Researcher: The target is a TetR C-terminal domain-containing protein from Dubosiella newyorkensis: MESMMTYESNQKMIAKMTELYGLDTENCKDILMRSCLFLLGIGTMICENHFSYTDEQISQMMKQTVADLVQGAKRRSI

The starting binder is this nanobody: DVQLVESGGGLVQPGGSLRLSCAASESIDDILALAWYRQGPGEQRELVAVITFLIMTAYADSVKGRFTISRDNAKNMVYLLMSNLRPEDTAVYYCNRFLGSPWGQGTQVTVSS

Predicted starting complex, target first:
């Protein structure tokens, strides 16, 4: 049940990312995967009380991480 | 921003189950992570579970194996299935974007014999 809806949501997200970043589908899938893994890592560390950064610090880290992933993909795609 | 409204709380006996629901006012299709939090009496709000866009999940050690977070993007819903409930699970439960604000009113869960 969730996998069918996740598939449609994935296609919509990837389409938005290709338009936003000007990258091909495969790069956007990679960025989406890495972004989710990053968020999961932060969530796991918070759940285990191993994270002392503020929500603002974490949000800034996330923004920078996504920006770096996009830039790296653009450099590889040229 | 998206408004998230929690429901499904109530009074339940130890060992019981509840499913909490979180209804979003707008599409959650492009939200990379959503979470459930809880705040017990006199305690700080704590992260209980997180779910990513790709359905990756993490749980607080105190609920691992008993709680399941899920999301239904088509219905703009987030759920927390709570099983084998214990008195220490008593809290107000909140749904939000992971690391997001503002907070809704939450839904009270009370586990008492």
């Amino acid at each position: 049940m969730e996998s069918m809806m996740t598939y449609e949501s994935n296609q919509k997200m990837i389409a938005k990312m290709t338009e936003l970043y000007g990258l091909d589908t495969e790069n956007c899938k990679d960025i989406l995967m890495r972004s989710c893994l990053f968020l999961l890592g932060i969530g796991t560390m918070i759940c285990e009380n191993h994270f002392s950064y503020t929500d603002e610090q974490i949000s800034q880290m996330m923004k920078q991480t996504v920006a770096d992933l996009v830039q790296g993909a653009k450099r590889r795609s040229i | 921003d998206v408004q998230l409204v929690e429901s499904g709380g109530g009074l339940v006996q130890p060992g019981g189950s509840l499913r909490l629901s979180c209804a979003a006012s707008e599409s959650i299709d492009d939200i990379l992570a959503l979470a459930w939090y809880r705040q017990g009496p006199g305690e700080q709000r704590e992260l209980v579970a997180v779910i990513t866009f790709l359905i990756m999940t993490a749980y607080a050690d105190s609920v691992k194996g008993r709680f399941t977070i899920s999301r239904d993007n088509a219905k703009n819903m987030v759920y927390l299935l709570m099983s084998n409930l214990r008195p220490e699970d008593t809290a107000v439960y909140y749904c939000n974007r992971f690391l997001g604000s503002p907070w809704g009113q939450g839904t009270q869960v009370t586990v008492s014999s």

Where do they meet?

Modeller: On a helical, largely hydrophobic surface. Numbering each chain sequentially, CDR1 lies by target Lys12 and Lys16, CDR2 around target Met33, Cys36 and Leu40, and CDR3 over target Leu39, Ile46 and Ile58. All structures and outcomes here are computed estimates, not measurements.

Researcher: The first trial is L54W/I55V. Binder Leu54 rests on target Leu32, Met33 and Cys36, while Ile55 grazes target Thr6. What happens?

Modeller: Predicted affinity falls sharply, so the start remains our template, the best design so far. Trp54 reaches target Met5 and hydrogen-bonds to Asn10 but leaves Cys36, and Val55 makes no lasting contact. The indole may fit poorly, though either mutation could be responsible.

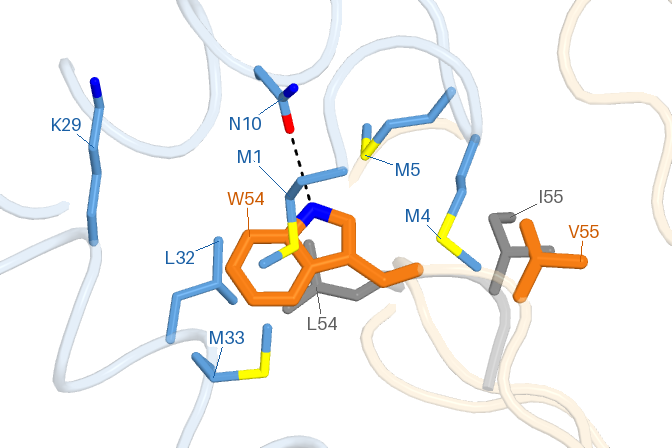
L54W/I55V near target Asn10, Leu32 and Met33, with old side chains gray, new ones orange and target residues blue. Here and below, any dashes link polar atoms that lie close in one sampled model; the discussion ignores those that don't recur across predictions.

Researcher: What about D30S, which removes a salt bridge to target Lys16?

Modeller: The ranking is about level, and the template stays. Ser30 only brushes target Met13 and Lys16, suggesting that the bridge contributes little.

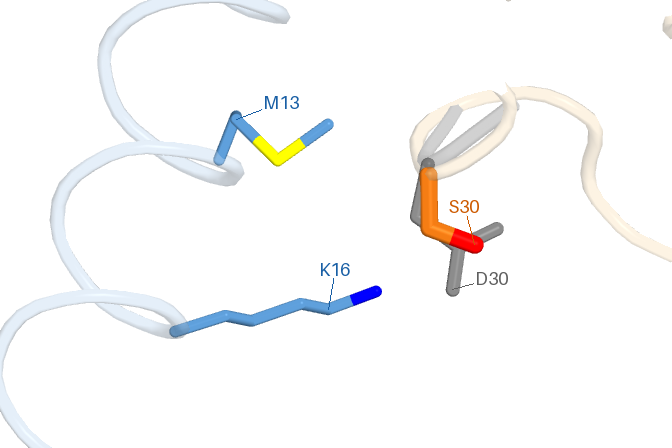
D30S beside target Met13 and Lys16.

Researcher: And D30Y, replacing the same bridge?

Modeller: It ranks better and becomes the template. Tyr30 lies against target Lys12, Met13 and Lys16. Its ring probably suits the methionine and the hydrocarbon stems of the lysines.

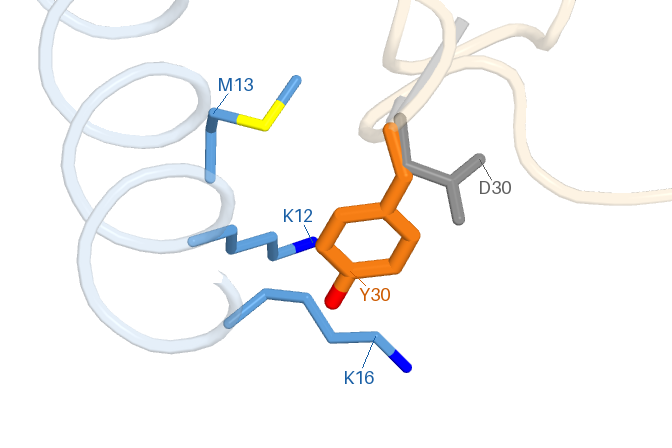
D30Y with target Lys12, Met13 and Lys16.

Researcher: A58F/L99Y changes residues touching target Thr44 and Ile58, respectively. How does it fare?

Modeller: It is predicted to bind much more weakly and is dropped. Phe58 adds target Gly43 and Cys47, and Tyr99 adds target Ile46. However, binder Leu47 loses that same Gly43 and binder Phe98 loses Ile46, so the new rings may displace their neighbours.

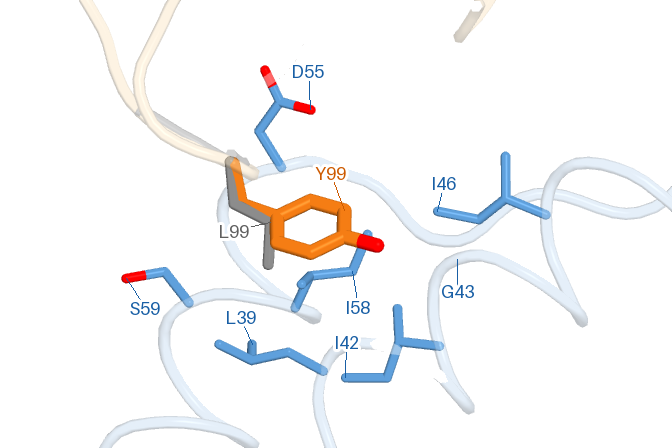
L99Y near target Ile46 and Ile58.

Researcher: Next is F53A/A58V. Binder Phe53 contacts target Ser9, Asn10, Met13 and Leu32, and Ala58 meets target Thr44.

Modeller: Predicted affinity rises, and both mutations enter the template. The Ala53 backbone hydrogen-bonds to target Asn10, while Val58 meets target Leu40. Removing the ring may let the loop settle as valine adds hydrophobic contact, but their contributions cannot be separated.

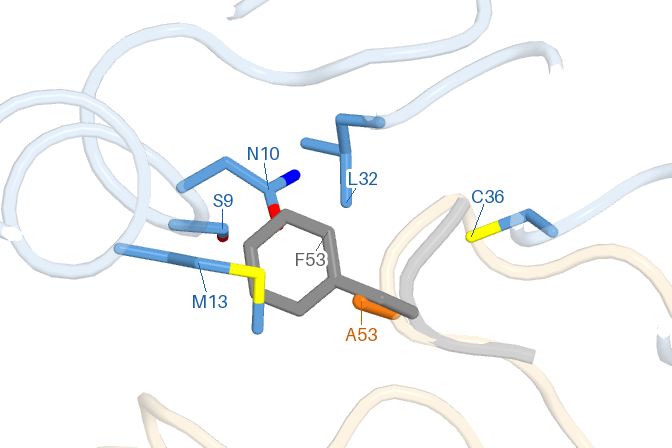
F53A with target Ser9, Asn10, Met13 and Leu32.

Researcher: What of L32F/A33L? Binder Leu32 sits against target Met13 and Leu39, and Ala33 just reaches the latter.

Modeller: The pair is expected to hurt considerably, so it is discarded. Phe32 adds target Leu32 and Ser35, and Leu33 presses on target Leu39. Binder Phe98 loses that leucine and the Ala53 hydrogen bond disappears, which suggests crowding.

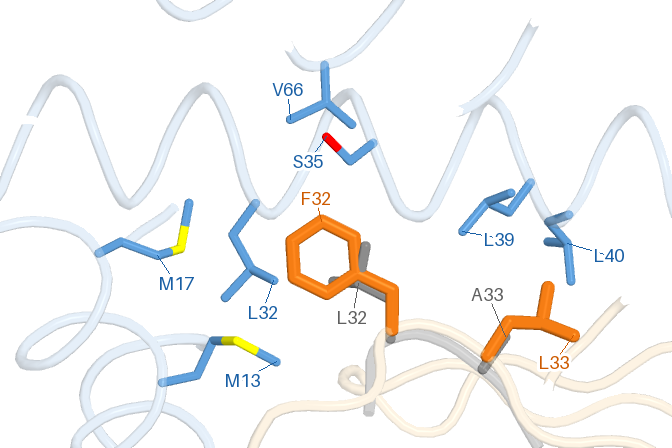
L32F/A33L near target Met13, Leu32, Ser35 and Leu39.

Researcher: A33F/L54I changes that alanine again, along with the leucine on target Leu32, Met33 and Cys36.

Modeller: That ranks far worse, leaving the template unchanged. Phe33 contacts target Cys36, Leu39 and Met62, and Ile54 adds target Asn10. Yet binder Met56 loses target Met33 and Cys36, and Ala53 loses its hydrogen bond. Bulk at 33 or branching at 54 may shift CDR2.

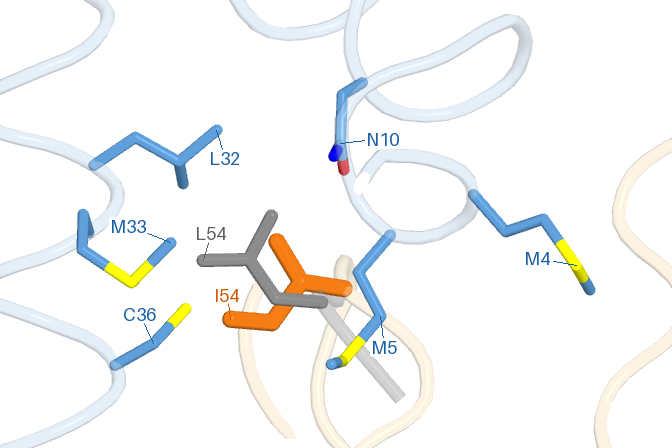
L54I with target Asn10, Leu32, Met33 and Cys36.

Researcher: And Y59R/F98V? Binder Tyr59 grazes target Cys47, while Phe98 covers target Leu39, Ile42, Gly43 and Ile46.

Modeller: Predicted affinity falls steeply, and neither is kept. Arg59 remains peripheral, and Val98 only skims target Leu39. Losing the ring is the likelier cause, since a helix glycine leaves a hollow that an aromatic can fill.

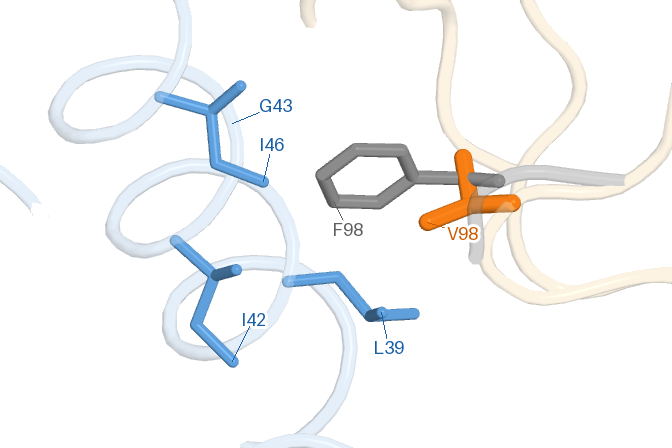
F98V facing target Leu39, Ile42, Gly43 and Ile46.

Researcher: Y30D/F98I replaces that ring and the tyrosine on target Lys12, Met13 and Lys16. What follows?

Modeller: The design is predicted to bind far more weakly, so the template holds. Asp30 regains its salt bridge, but Ile98 retains only target Leu39. The reversal undoes an earlier gain, and isoleucine probably cannot span phenylalanine's patch.

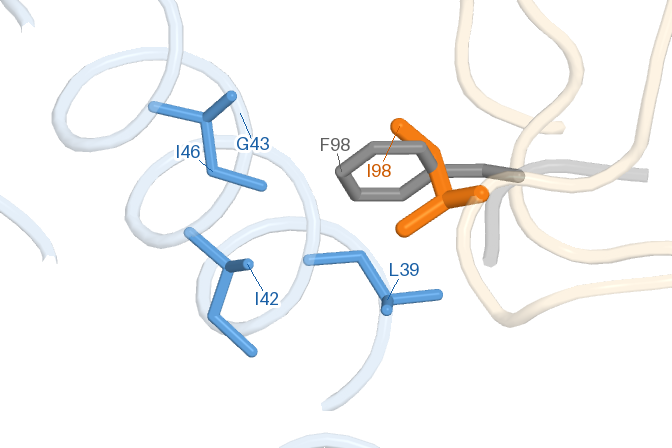
F98I beside target Leu39, Ile42, Gly43 and Ile46.

Researcher: How about L54I/M56W? Both old residues touch target Met33 and Cys36, with Leu54 also on target Leu32 and Met56 on target Leu37 and Leu40.

Modeller: It ranks worse and is set aside. Ile54 loses target Leu32, while Trp56 trades target Met33 and Cys36 for Met4. Flexible methionine may follow this helix better than a rigid indole, though the mutations are not tested apart.

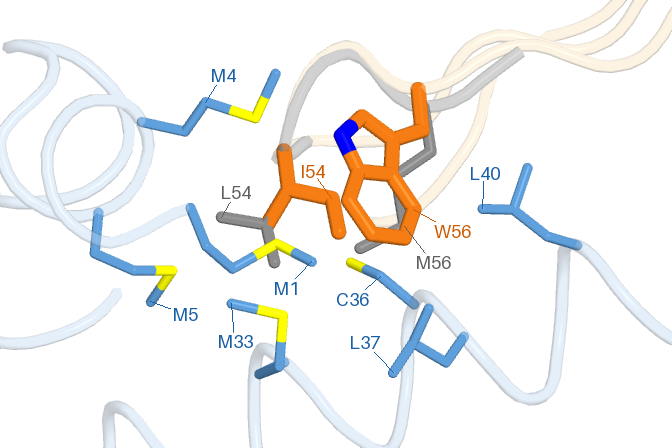
L54I/M56W near target Met4, Met33, Cys36, Leu37 and Leu40.

Researcher: D29Q/L54W alters the salt bridge to target Lys12 and, again, the leucine on target Leu32, Met33 and Cys36.

Modeller: Together they are expected to hurt, and the template stands. Gln29 still touches the lysine but cannot pair charges with it. Trp54 adds target Thr6, while binder Met56 loses target Met33. Either lost charge or added bulk could explain it.

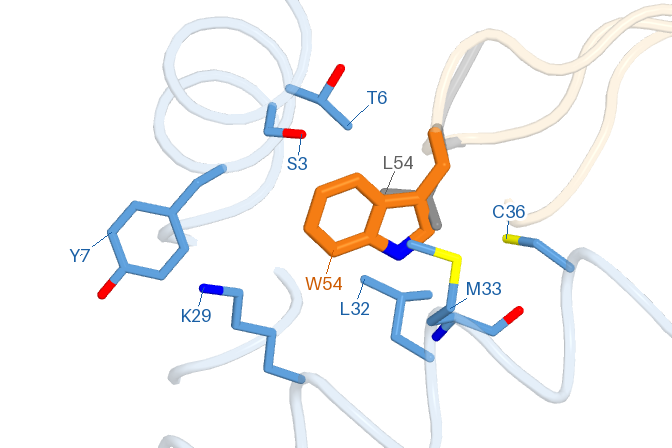
L54W with target Thr6, Leu32, Met33 and Cys36.

Researcher: What does L99W/S101G do? Binder Leu99 touches target Ile58, and Ser101 has no consistent partner.

Modeller: This design is predicted to bind more tightly and becomes the template. Trp99 spreads over target Ile58, Ser59 and Met62, while Gly101 stays uninvolved. Binder Leu32 also gains target Met62, and Phe98 gains target Ile58. Broader hydrophobic burial is a plausible reason, though glycine may help the loop adjust.

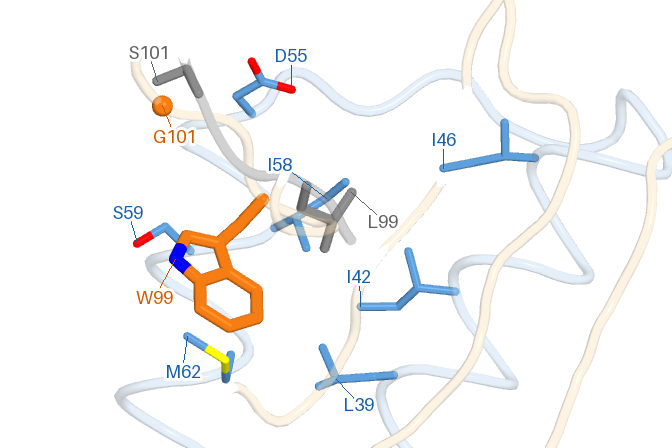
L99W/S101G near target Ile58, Ser59 and Met62.

Researcher: And G100N, where the glycine scarcely reaches target Asp55?

Modeller: Predicted affinity falls, so glycine stays. Asn100 settles against the aspartate, but binder Leu32 loses target Met62 and Thr52 loses target Leu40. The binder may shift, though the local contacts offer no clear explanation.

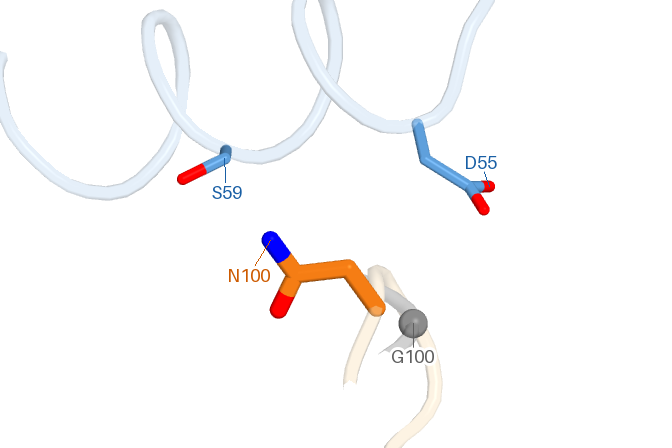
G100N beside target Asp55 and Ser59.

Researcher: T52L replaces a threonine lying on target Cys36 and Leu40. How does it rank?

Modeller: Far worse, and it is not kept. Leu52 exchanges target Cys36 for Leu39, and binder Leu54 comes off target Leu32 and Met33. The space seems too tight for leucine despite its hydrophobic lining.

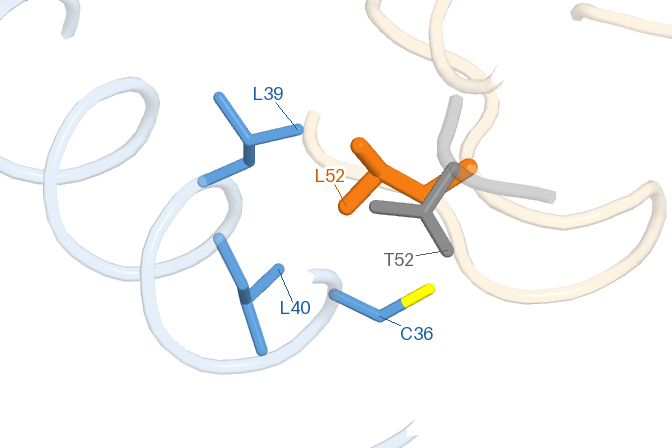
T52L with target Cys36, Leu39 and Leu40.

Researcher: What about L54I/F98E? Binder Leu54 now touches target Thr6, Tyr7, Leu32, Met33 and Cys36, with a backbone hydrogen bond to Thr6. Binder Phe98 covers target Leu39, Ile42, Gly43, Ile46 and Ile58.

Modeller: Predicted affinity falls a long way, and the template is retained. Ile54 gains target Met4 but loses Thr6 and Tyr7, while Glu98 hardly reaches target Leu39. A carboxylate probably suits this nonpolar patch poorly, though both mutations may contribute.

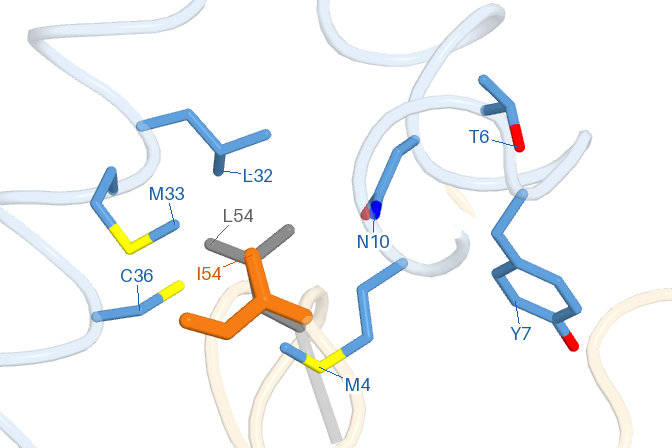
L54I near target Met4, Thr6, Tyr7, Leu32, Met33 and Cys36.

Researcher: And Y59W, at the tyrosine grazing target Cys47?

Modeller: The ranking is essentially unchanged, so tyrosine stays. Trp59 makes the same glancing contact, probably burying little extra surface.

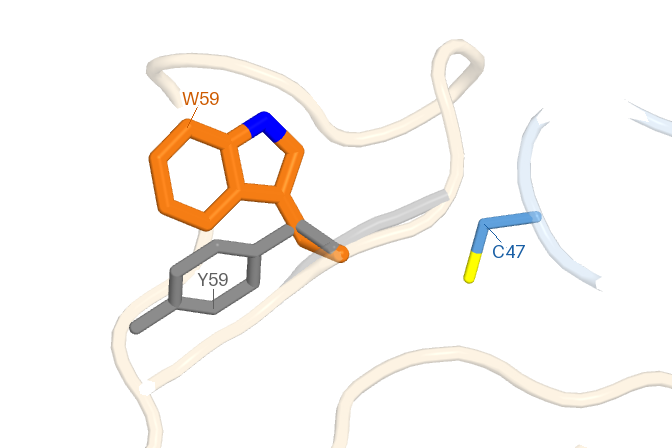
Y59W beside target Cys47.

Researcher: Which design is best overall?

Modeller: The one carrying D30Y/F53A/A58V/L99W/S101G, which ranks far better than the start and has a confidently predicted interface: DVQLVESGGGLVQPGGSLRLSCAASESIDYILALAWYRQGPGEQRELVAVITALIMTVYADSVKGRFTISRDNAKNMVYLLMSNLRPEDTAVYYCNRFWGGPWGQGTQVTVSS

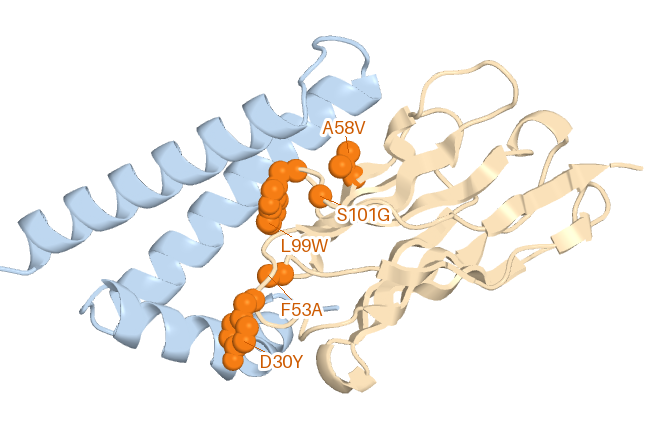
The final complex, with the target pale blue, the binder pale orange and side chains that differ from the start as orange spheres.

Researcher: So what does this target want from a binder?

Modeller: The predictions favor three aromatics: Tyr30 on target Met13 and its flanking lysines, Phe98 over target Gly43, and Trp99 on target Ile58 and Met62. In CDR2 they favor compact residues at 52, 53 and 58, with Leu54 and Met56 fitting around target Met33 and Cys36. Of the retained mutations, only D30Y is tested alone.

They disfavor leucine at binder position 52 and asparagine at 100. Paired mutations also argue, less directly, against extra bulk at 32, 33, 54 and 56, isoleucine at 54, a ring at 58, and replacing Phe98. Larger side chains are expected to help mainly where they cover open surface while leaving the central contacts in place.